Fitting a small helical binder to an Hpt domain

How does a small protein grip a surface that is both greasy and charged? The target here is an Hpt domain-containing protein from Mycetocola, and its largely helical site mixes leucine, valine, methionine and phenylalanine with arginines and acidic residues. A binder has to cover the nonpolar parts without leaving the charges stripped of both water and partners.

The target sequence: MVNTPLITTTHPDDTGHPPLLDPAALDSLLDSLESDESALDGFVARFMGHWPARLQRAELSIRSLDTVAAQDCALSIKVAAQMVGAMQLAAYGAALESLARTGRLHEAEPFLPALQAVGDATLRELAVLRKLDLAA

The starting design, a 69-residue minibinder: KKKLNLKILKKQLKSLKRIKRRIKRDNFDDDHDDDDDDDTHSEFLEDLEDEFEFAKKILRKIVKSDKKK

Co-folded model of the target and the binder:
């Protein structure tokens, strides 16, 4: 455990901690899509379906110390998480991107269990919130 | 509110476009050995394509909202 305060499943009213998933961000995103729920749920479903491969790519690039691949993957995680309101996952993506960009990728491997746990929890919350099926 | 999303979204689009171009160039330079691992690049590229197209859809809708006159 890397003992980062960003690995919390508590609600945002815990001072200084981002929420796992901000449902208001999804509502705001839906409003920006002119209430096109099919477009939103399609993206959310694909985000959920791509997560195992994205996690695997992050694990591979970090363990092989492939700085370019790790930075690309971490940035992709941050961007996708920000779009769906996954604030904790986005924070992990940003932290991992920073480690890769600043020549500190060798410090990233201890974050992988937390990245997986936060990502998996995010998918479960998205599935509940949008009434989507978890893809095995 | 929407203005903050626009700045963030444009930055995200630029970053995703740069990553997508890099991965496509790497695939092209593989010399068509076809031994393995091409599926890993294909899955990540599809993931990036989905993110990029969704971000473009949001950006187009925000821009249309600004020009609604």
């Amino acid at each position: 455990m890397v003992n980062t305060p960003l690995i919390t499943t508590t609600h945002p009213d815990d001072t200084g901690h981002p929420p796992l998933l901000d449902p208001a961000a999804l509502d705001s995103l839906l409003d920006s899509l002119e209430s096109d729920e099919s477009a939103l749920d399609g993206f959310v479903a694909r985000f959920m379906g791509h997560w195992p491969a994205r996690l695997q790519r992050a694990e591979l690039s970090i363990r092989s110390l492939d700085t370019v691949a790790a930075q690309d993957c971490a940035l992709s995680i941050k961007v996708a998480a920000q779009m769906v309101g996954a604030m904790q996952l986005a924070a992990y993506g940003a932290a991992l991107e920073s480690l890769a960009r600043t020549g500190r990728l060798h410090e990233a491997e201890p974050f992988l269990p937390a990245l997986q746990a936060v990502g998996d929890a995010t998918l479960r919350e998205l599935a509940v919130l949008r009434k989507l099926d978890l893809a095995a | 509110k929407k203005k903050l999303n626009l700045k963030i979204l444009k930055k995200q689009l630029k970053s995703l476009k740069r990553i997508k171009r890099r991965i496509k160039r790497d695939n092209f330079d593989d010399d068509h050995d076809d031994d393995d691992d091409d599926d890993t690049h294909s899955e990540f590229l599809e993931d990036l394509e989905d993110e990029f197209e969704f971000a473009k859809k949001i950006l187009r809708k925000i821009v249309k909202s600004d020009k609604k006159k």

The binder meets the site with two helices, and each round tests one or two changes against the best design so far. All structures and binding outcomes here are computed, and none has been observed in an experiment.

What is the expected effect on binding of R22V with D50N?

Result: weaker binding is predicted, and the model cannot place the binder reliably. In the starting design, Arg22 on the first helix lies against the target's Val68 and forms a salt bridge with its Asp72. Asp50 on the second helix pairs with the target's Arg46 and hydrogen bonds to its His50. Both replacements are neutral, so lost charge pairing is a plausible cause, though the two effects cannot be separated.

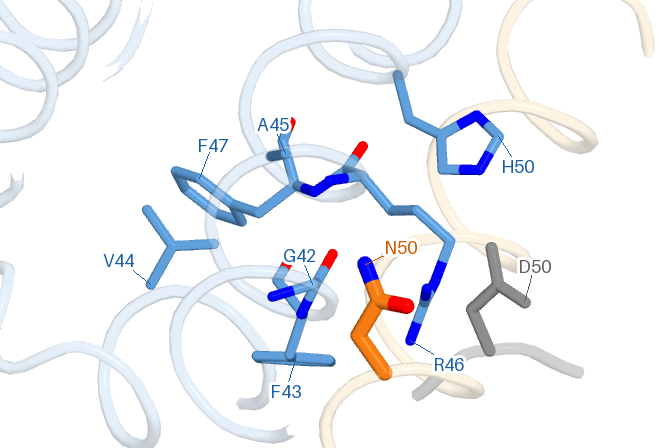
D50N near the target's Arg46 and His50, overlaid on the earlier pose, with the old side chain gray, the new one orange and target residues blue. Each close-up shows one of several predicted models, with close polar atoms joined by dashes; the text counts only contacts that most of the models share.

Would a variant with Q12I and E51F be predicted to bind more weakly or more strongly?

Result: neither, by prediction, so the starting design stays. On the first helix, Ile12 keeps the contact Gln12 has with the target's Val79 but gives up a hydrogen bond to its Gln82. On the second, Phe51 trades the bonds Glu51 makes with the target's Arg54 and Ser76 for wider nonpolar contact, across Phe43, Val79, Ala80 and Met83. The added packing may simply offset the lost polar bonds.

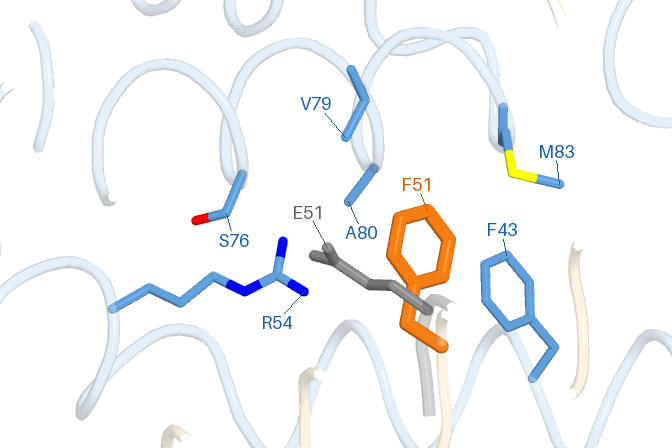
E51F among the target's Phe43, Arg54, Ser76, Val79, Ala80 and Met83.

Does Q12I with T40M raise the predicted affinity?

Result: yes, predicted affinity improves, and both changes are carried forward. Ile12 again rests on the target's Val79, a natural partner for a nonpolar side chain. On the second helix, Thr40 only grazes the target's Arg57, whereas the longer Met40 lies against it and hydrogen bonds to it through the binder's backbone. The binder's Glu51 also gains contact with the target's Phe43 and Met83 while losing its bond to Ser76. Neither change is tested alone, so the credit is shared.

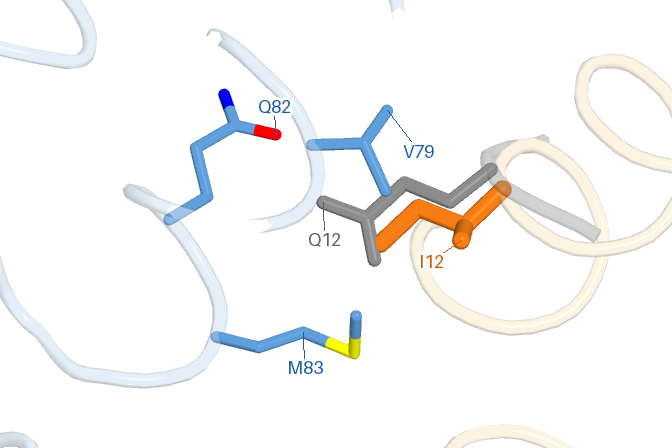
Q12I beside the target's Val79, Gln82 and Met83.

How is F54V predicted to affect complex formation?

Result: the complex is predicted to be less favored, and no dependable pose emerges. Phe54, on the binder's second helix, covers a nonpolar patch made of the target's Leu29, Leu33 and Phe43. Valine is also nonpolar, but probably too short to span it.

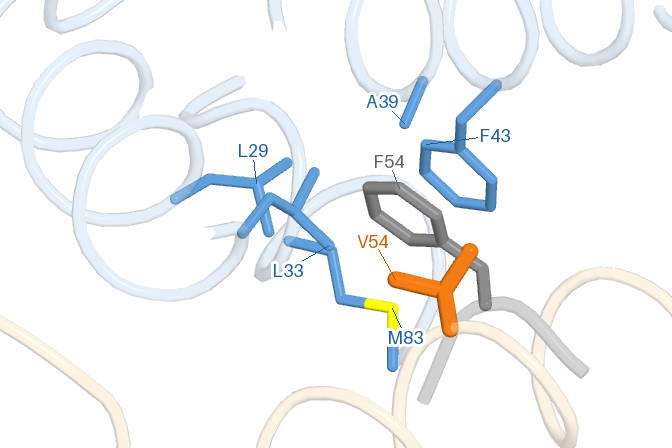
F54V facing the target's Leu29, Leu33, Phe43 and Met83.

Is predicted binding tighter or looser after F44H?

Result: neither, really, in the model, and the change is not kept. Phe44, on the second helix, touches the target's Arg57, Asp72, Cys73 and Ser76, while the smaller, more polar histidine holds only Arg57. Elsewhere, the binder's Asp47 gains a salt bridge to the target's Arg57 and the backbone of its Leu4 bonds to the target's Ser32, but its Asp50 loses the bridge to the target's Arg46. These shifts may cancel out.

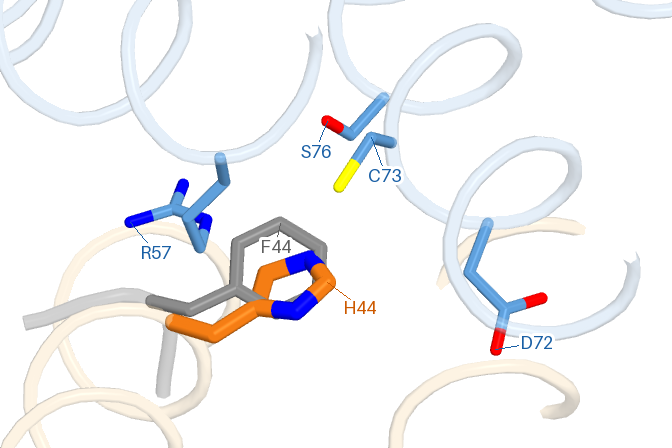
F44H beside the target's Arg57, Asp72, Cys73 and Ser76.

What should we expect of binding with R22M?

Result: much weaker binding is predicted, with the binder's position left uncertain. Methionine is long and flexible enough that it might mimic the way Arg22 lies along the target's Val68, but it has no charge to offer the target's Asp72. Since this change comes alone, it suggests that the salt bridge matters.

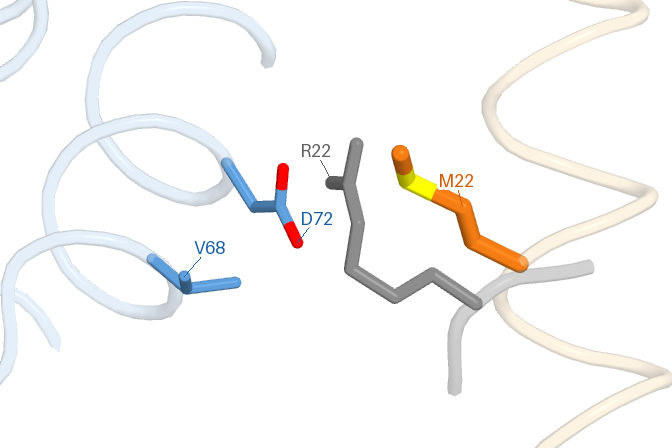
R22M near the target's Val68 and Asp72, overlaid on the earlier pose.

Would K2L with F44L be expected to bind more weakly or more strongly?

Result: it is predicted to bind much more weakly, and the model finds no convincing arrangement. Lys2, in the binder's opening loop, only brushes the target's Ser28. Leucine at binder position 44 removes the flat ring that lies against the target's Arg57, something histidine still provides. That could explain the drop, but K2L may contribute too.

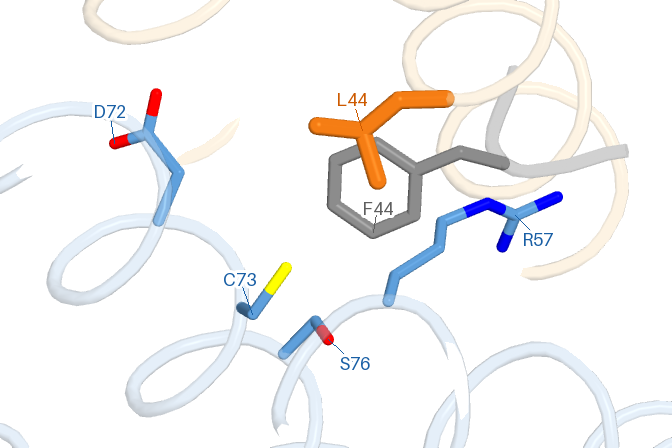
F44L beside the target's Arg57, Asp72, Cys73 and Ser76.

Is K61R a gain in predicted affinity?

Result: no, predicted affinity is about the same, and lysine stays. Lys61, toward the end of the second helix, leans on the target's Leu33. Arginine instead hydrogen bonds to that residue's backbone, touches the target's Glu34 and forms a salt bridge with its Asp36. Either positive side chain seems to suit this acidic edge, perhaps because water competes for such bonds.

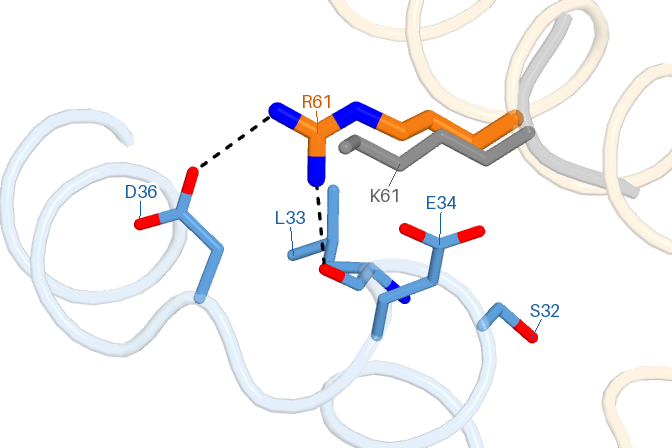
K61R near the target's Leu33, Glu34 and Asp36.

What does the model predict for complex formation with R22Y?

Result: the complex is predicted to be strongly disfavored, without a settled pose. Tyrosine offers bulk and a hydroxyl, but cannot reproduce the salt bridge from the binder's Arg22 to the target's Asp72. Valine, methionine and tyrosine differ widely in shape and all lack a positive charge, which makes charge the likeliest missing ingredient.

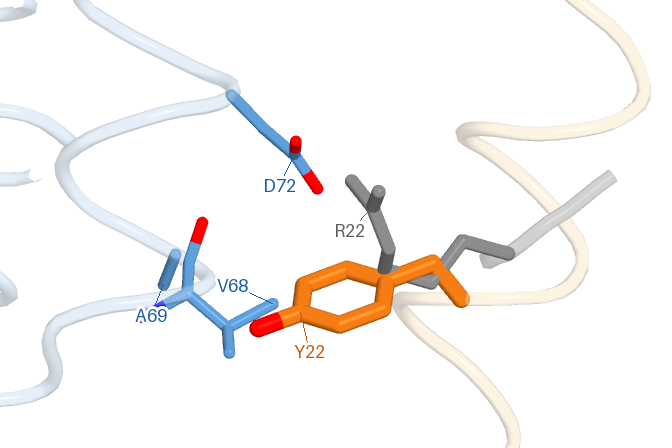
R22Y near the target's Val68, Ala69 and Asp72, overlaid on the earlier pose.

Do I12F and I58R make modelled binding tighter or looser?

Result: much looser in the model, which cannot dock this variant with confidence. Ile12 sits on the target's Val79, and Ile58, on the second helix, covers the target's Leu29 and Leu33. A phenylalanine may crowd the first spot, and an arginine would bring charge onto greasy surface at the second. Either could be responsible.

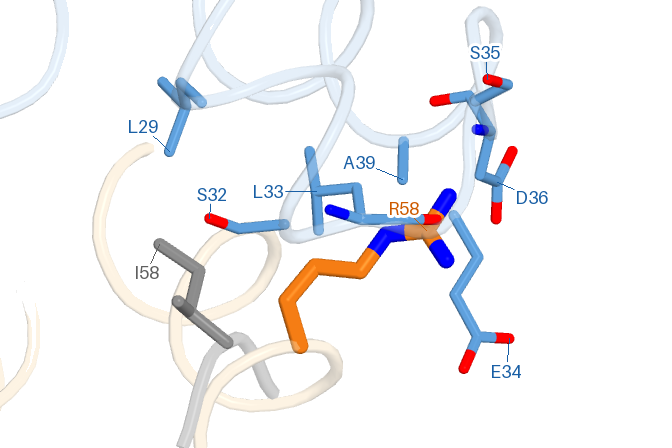
I58R near the target's Leu29, Leu33 and Glu34, overlaid on the earlier pose.

What is the expected outcome for binding of K1R with I19K?

Result: predicted binding is much weaker, with no trustworthy pose. Lys1, at the binder's tip, has no lasting contact with the target, while Ile19 on the first helix rests against the target's Asp72 and Leu75. A lysine might seem a good partner for that aspartate, but it replaces a compact nonpolar contact and adds charge close to the binder's Arg22. I19K is the likelier cause, though it is not tested alone.

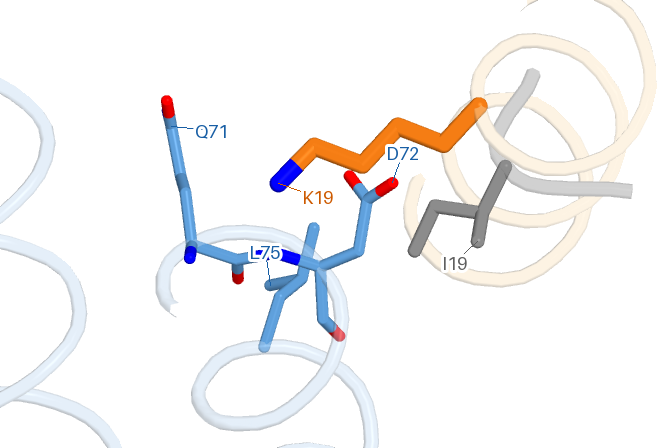
I19K near the target's Gln71, Asp72 and Leu75, overlaid on the earlier pose.

Would E46Q with F54I be predicted to weaken or strengthen binding?

Result: the pair is predicted to weaken it greatly, and the binder's placement becomes unclear. Glu46, on the second helix, makes no consistent contact with the target. Isoleucine at binder position 54, like valine, lacks the reach and flat face that phenylalanine presents to the target's Leu29, Leu33 and Phe43. That fits the earlier loss, although E46Q could add to it.

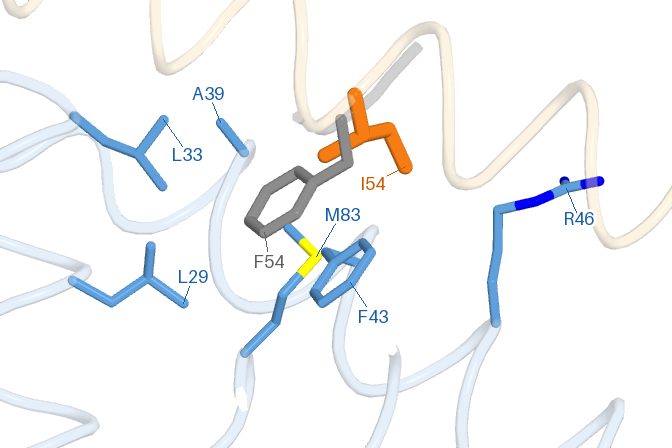
F54I facing the target's Leu29, Leu33, Phe43 and Met83.

Does F54N improve the computed affinity?

Result: no, computed affinity falls sharply, and the model settles on no clear pose. Asparagine is both smaller than the binder's Phe54 and polar. The target's Leu29, Leu33 and Phe43 side chains offer its amide no hydrogen bonds, so the change probably sacrifices packing for nothing in return.

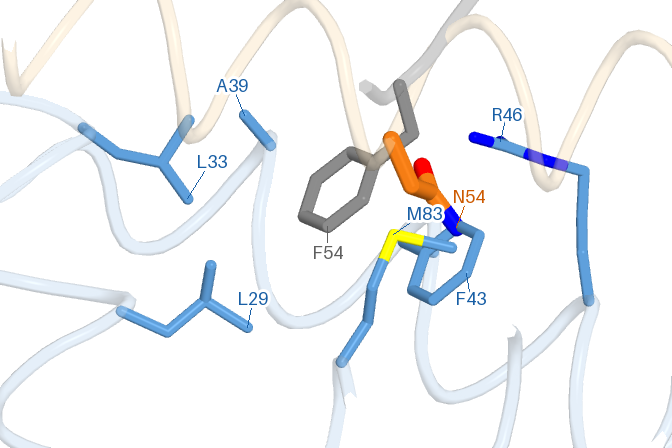
F54N facing the target's Leu29, Leu33, Phe43 and Met83, overlaid on the earlier pose.

How is L9W predicted to affect complex formation?

Result: the complex is predicted to be much more favored, and this becomes the best design so far. Leu9, on the first helix, makes no sustained contact with the target. The larger tryptophan reaches the target's Leu29 and Met83, apparently extending the nonpolar cover that the binder's Phe54 provides.

The rest of the interface adjusts. The binder's Ile19 picks up the target's Ser76, and its Asp47 swaps a salt bridge with the target's Arg54 for a hydrogen bond to His50. The binder's Glu51 and Lys61 come away from the target's Ala80 and Leu33, respectively.

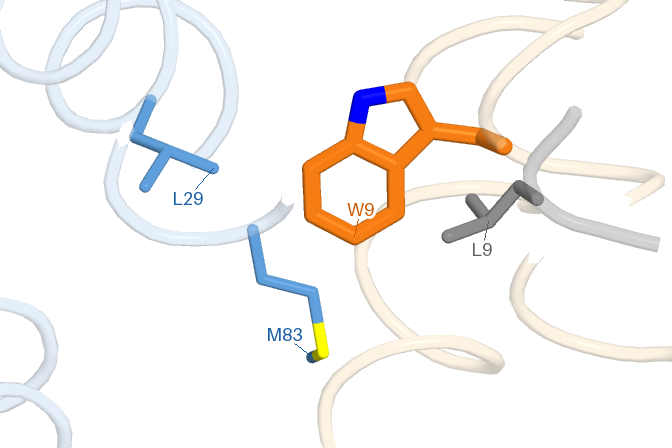
L9W beside the target's Leu29 and Met83.

Is binding expected to be tighter or looser after F44H with F54V?

Result: much looser, by prediction. The binder's His44 keeps the target's Arg57 but lets go of Asp72 and Ser76. Its Val54 still touches the target's Phe43 and Met83 but no longer reaches Leu29 or Leu33, which supports the idea that valine is too short. The binder's Met40 also loses its backbone bond to the target's Arg57. A new bridge to that arginine from the binder's Asp47, and renewed contact between its Glu51 and the target's Ala80, evidently do not compensate.

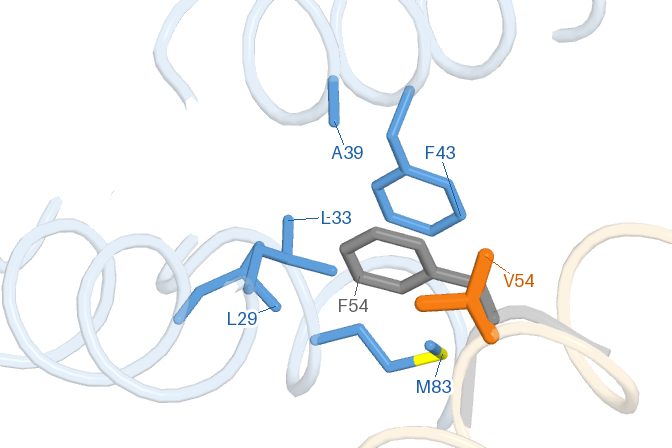
F54V with the target's Leu29, Leu33, Ala39, Phe43 and Met83.

What is the expected effect of F44H alone, now that the binder carries Trp9?

Result: predicted binding is weaker, though the drop is smaller than with F54V added. His44 again touches only the target's Arg57, giving up Asp72 and Ser76, and the binder's Met40 loses its backbone bond to that arginine. The compensating contacts seen when this change was neutral do not appear, which may explain the difference. A change tolerated in one design can be costly in a close relative.

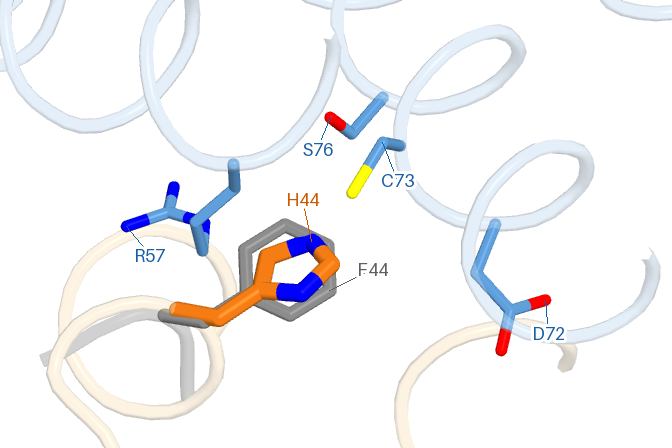
F44H with the target's Arg57, Asp72, Cys73 and Ser76.

The best design overall carries L9W, Q12I and T40M. It is predicted to bind far better than the starting design, and its interface is modelled with confidence.

The final sequence: KKKLNLKIWKKILKSLKRIKRRIKRDNFDDDHDDDDDDDMHSEFLEDLEDEFEFAKKILRKIVKSDKKK

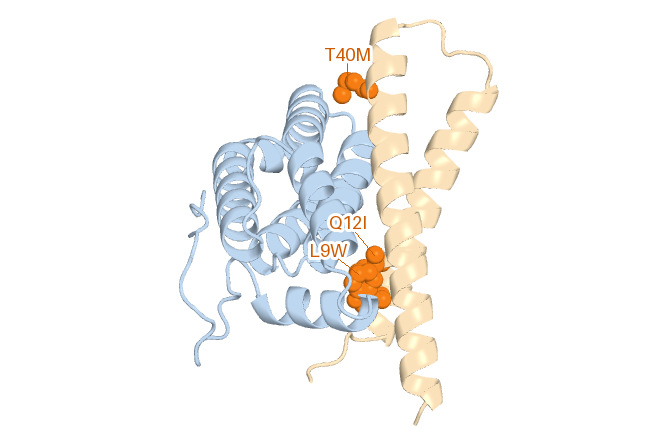
The final complex, with the target pale blue, the binder pale orange and the side chains that differ from the start as orange spheres.

So what does this target want? The predictions favor large aromatic side chains over its Leu29, Leu33, Phe43 and Met83 patch, supplied by the binder's Trp9 and Phe54. The binder's Ile12, Ile19 and Ile58 add compact nonpolar contacts, though the evidence for each comes from paired changes. Its Phe44 and Met40 serve the target's Arg57, with the phenylalanine also reaching Asp72 and Ser76.

Among the charges, the predictions most clearly favor arginine at binder position 22, opposite the target's Asp72. The binder's Asp50 and Glu51 pair with the target's Arg46 and Arg54, with less evidence that they are needed, and binder position 61 accepts lysine or arginine. The changes to avoid, by these predictions, are a smaller or polar side chain at binder position 54, a neutral one at 22, a replacement for the phenylalanine at 44 and, more tentatively, positive charge at 19 or 58.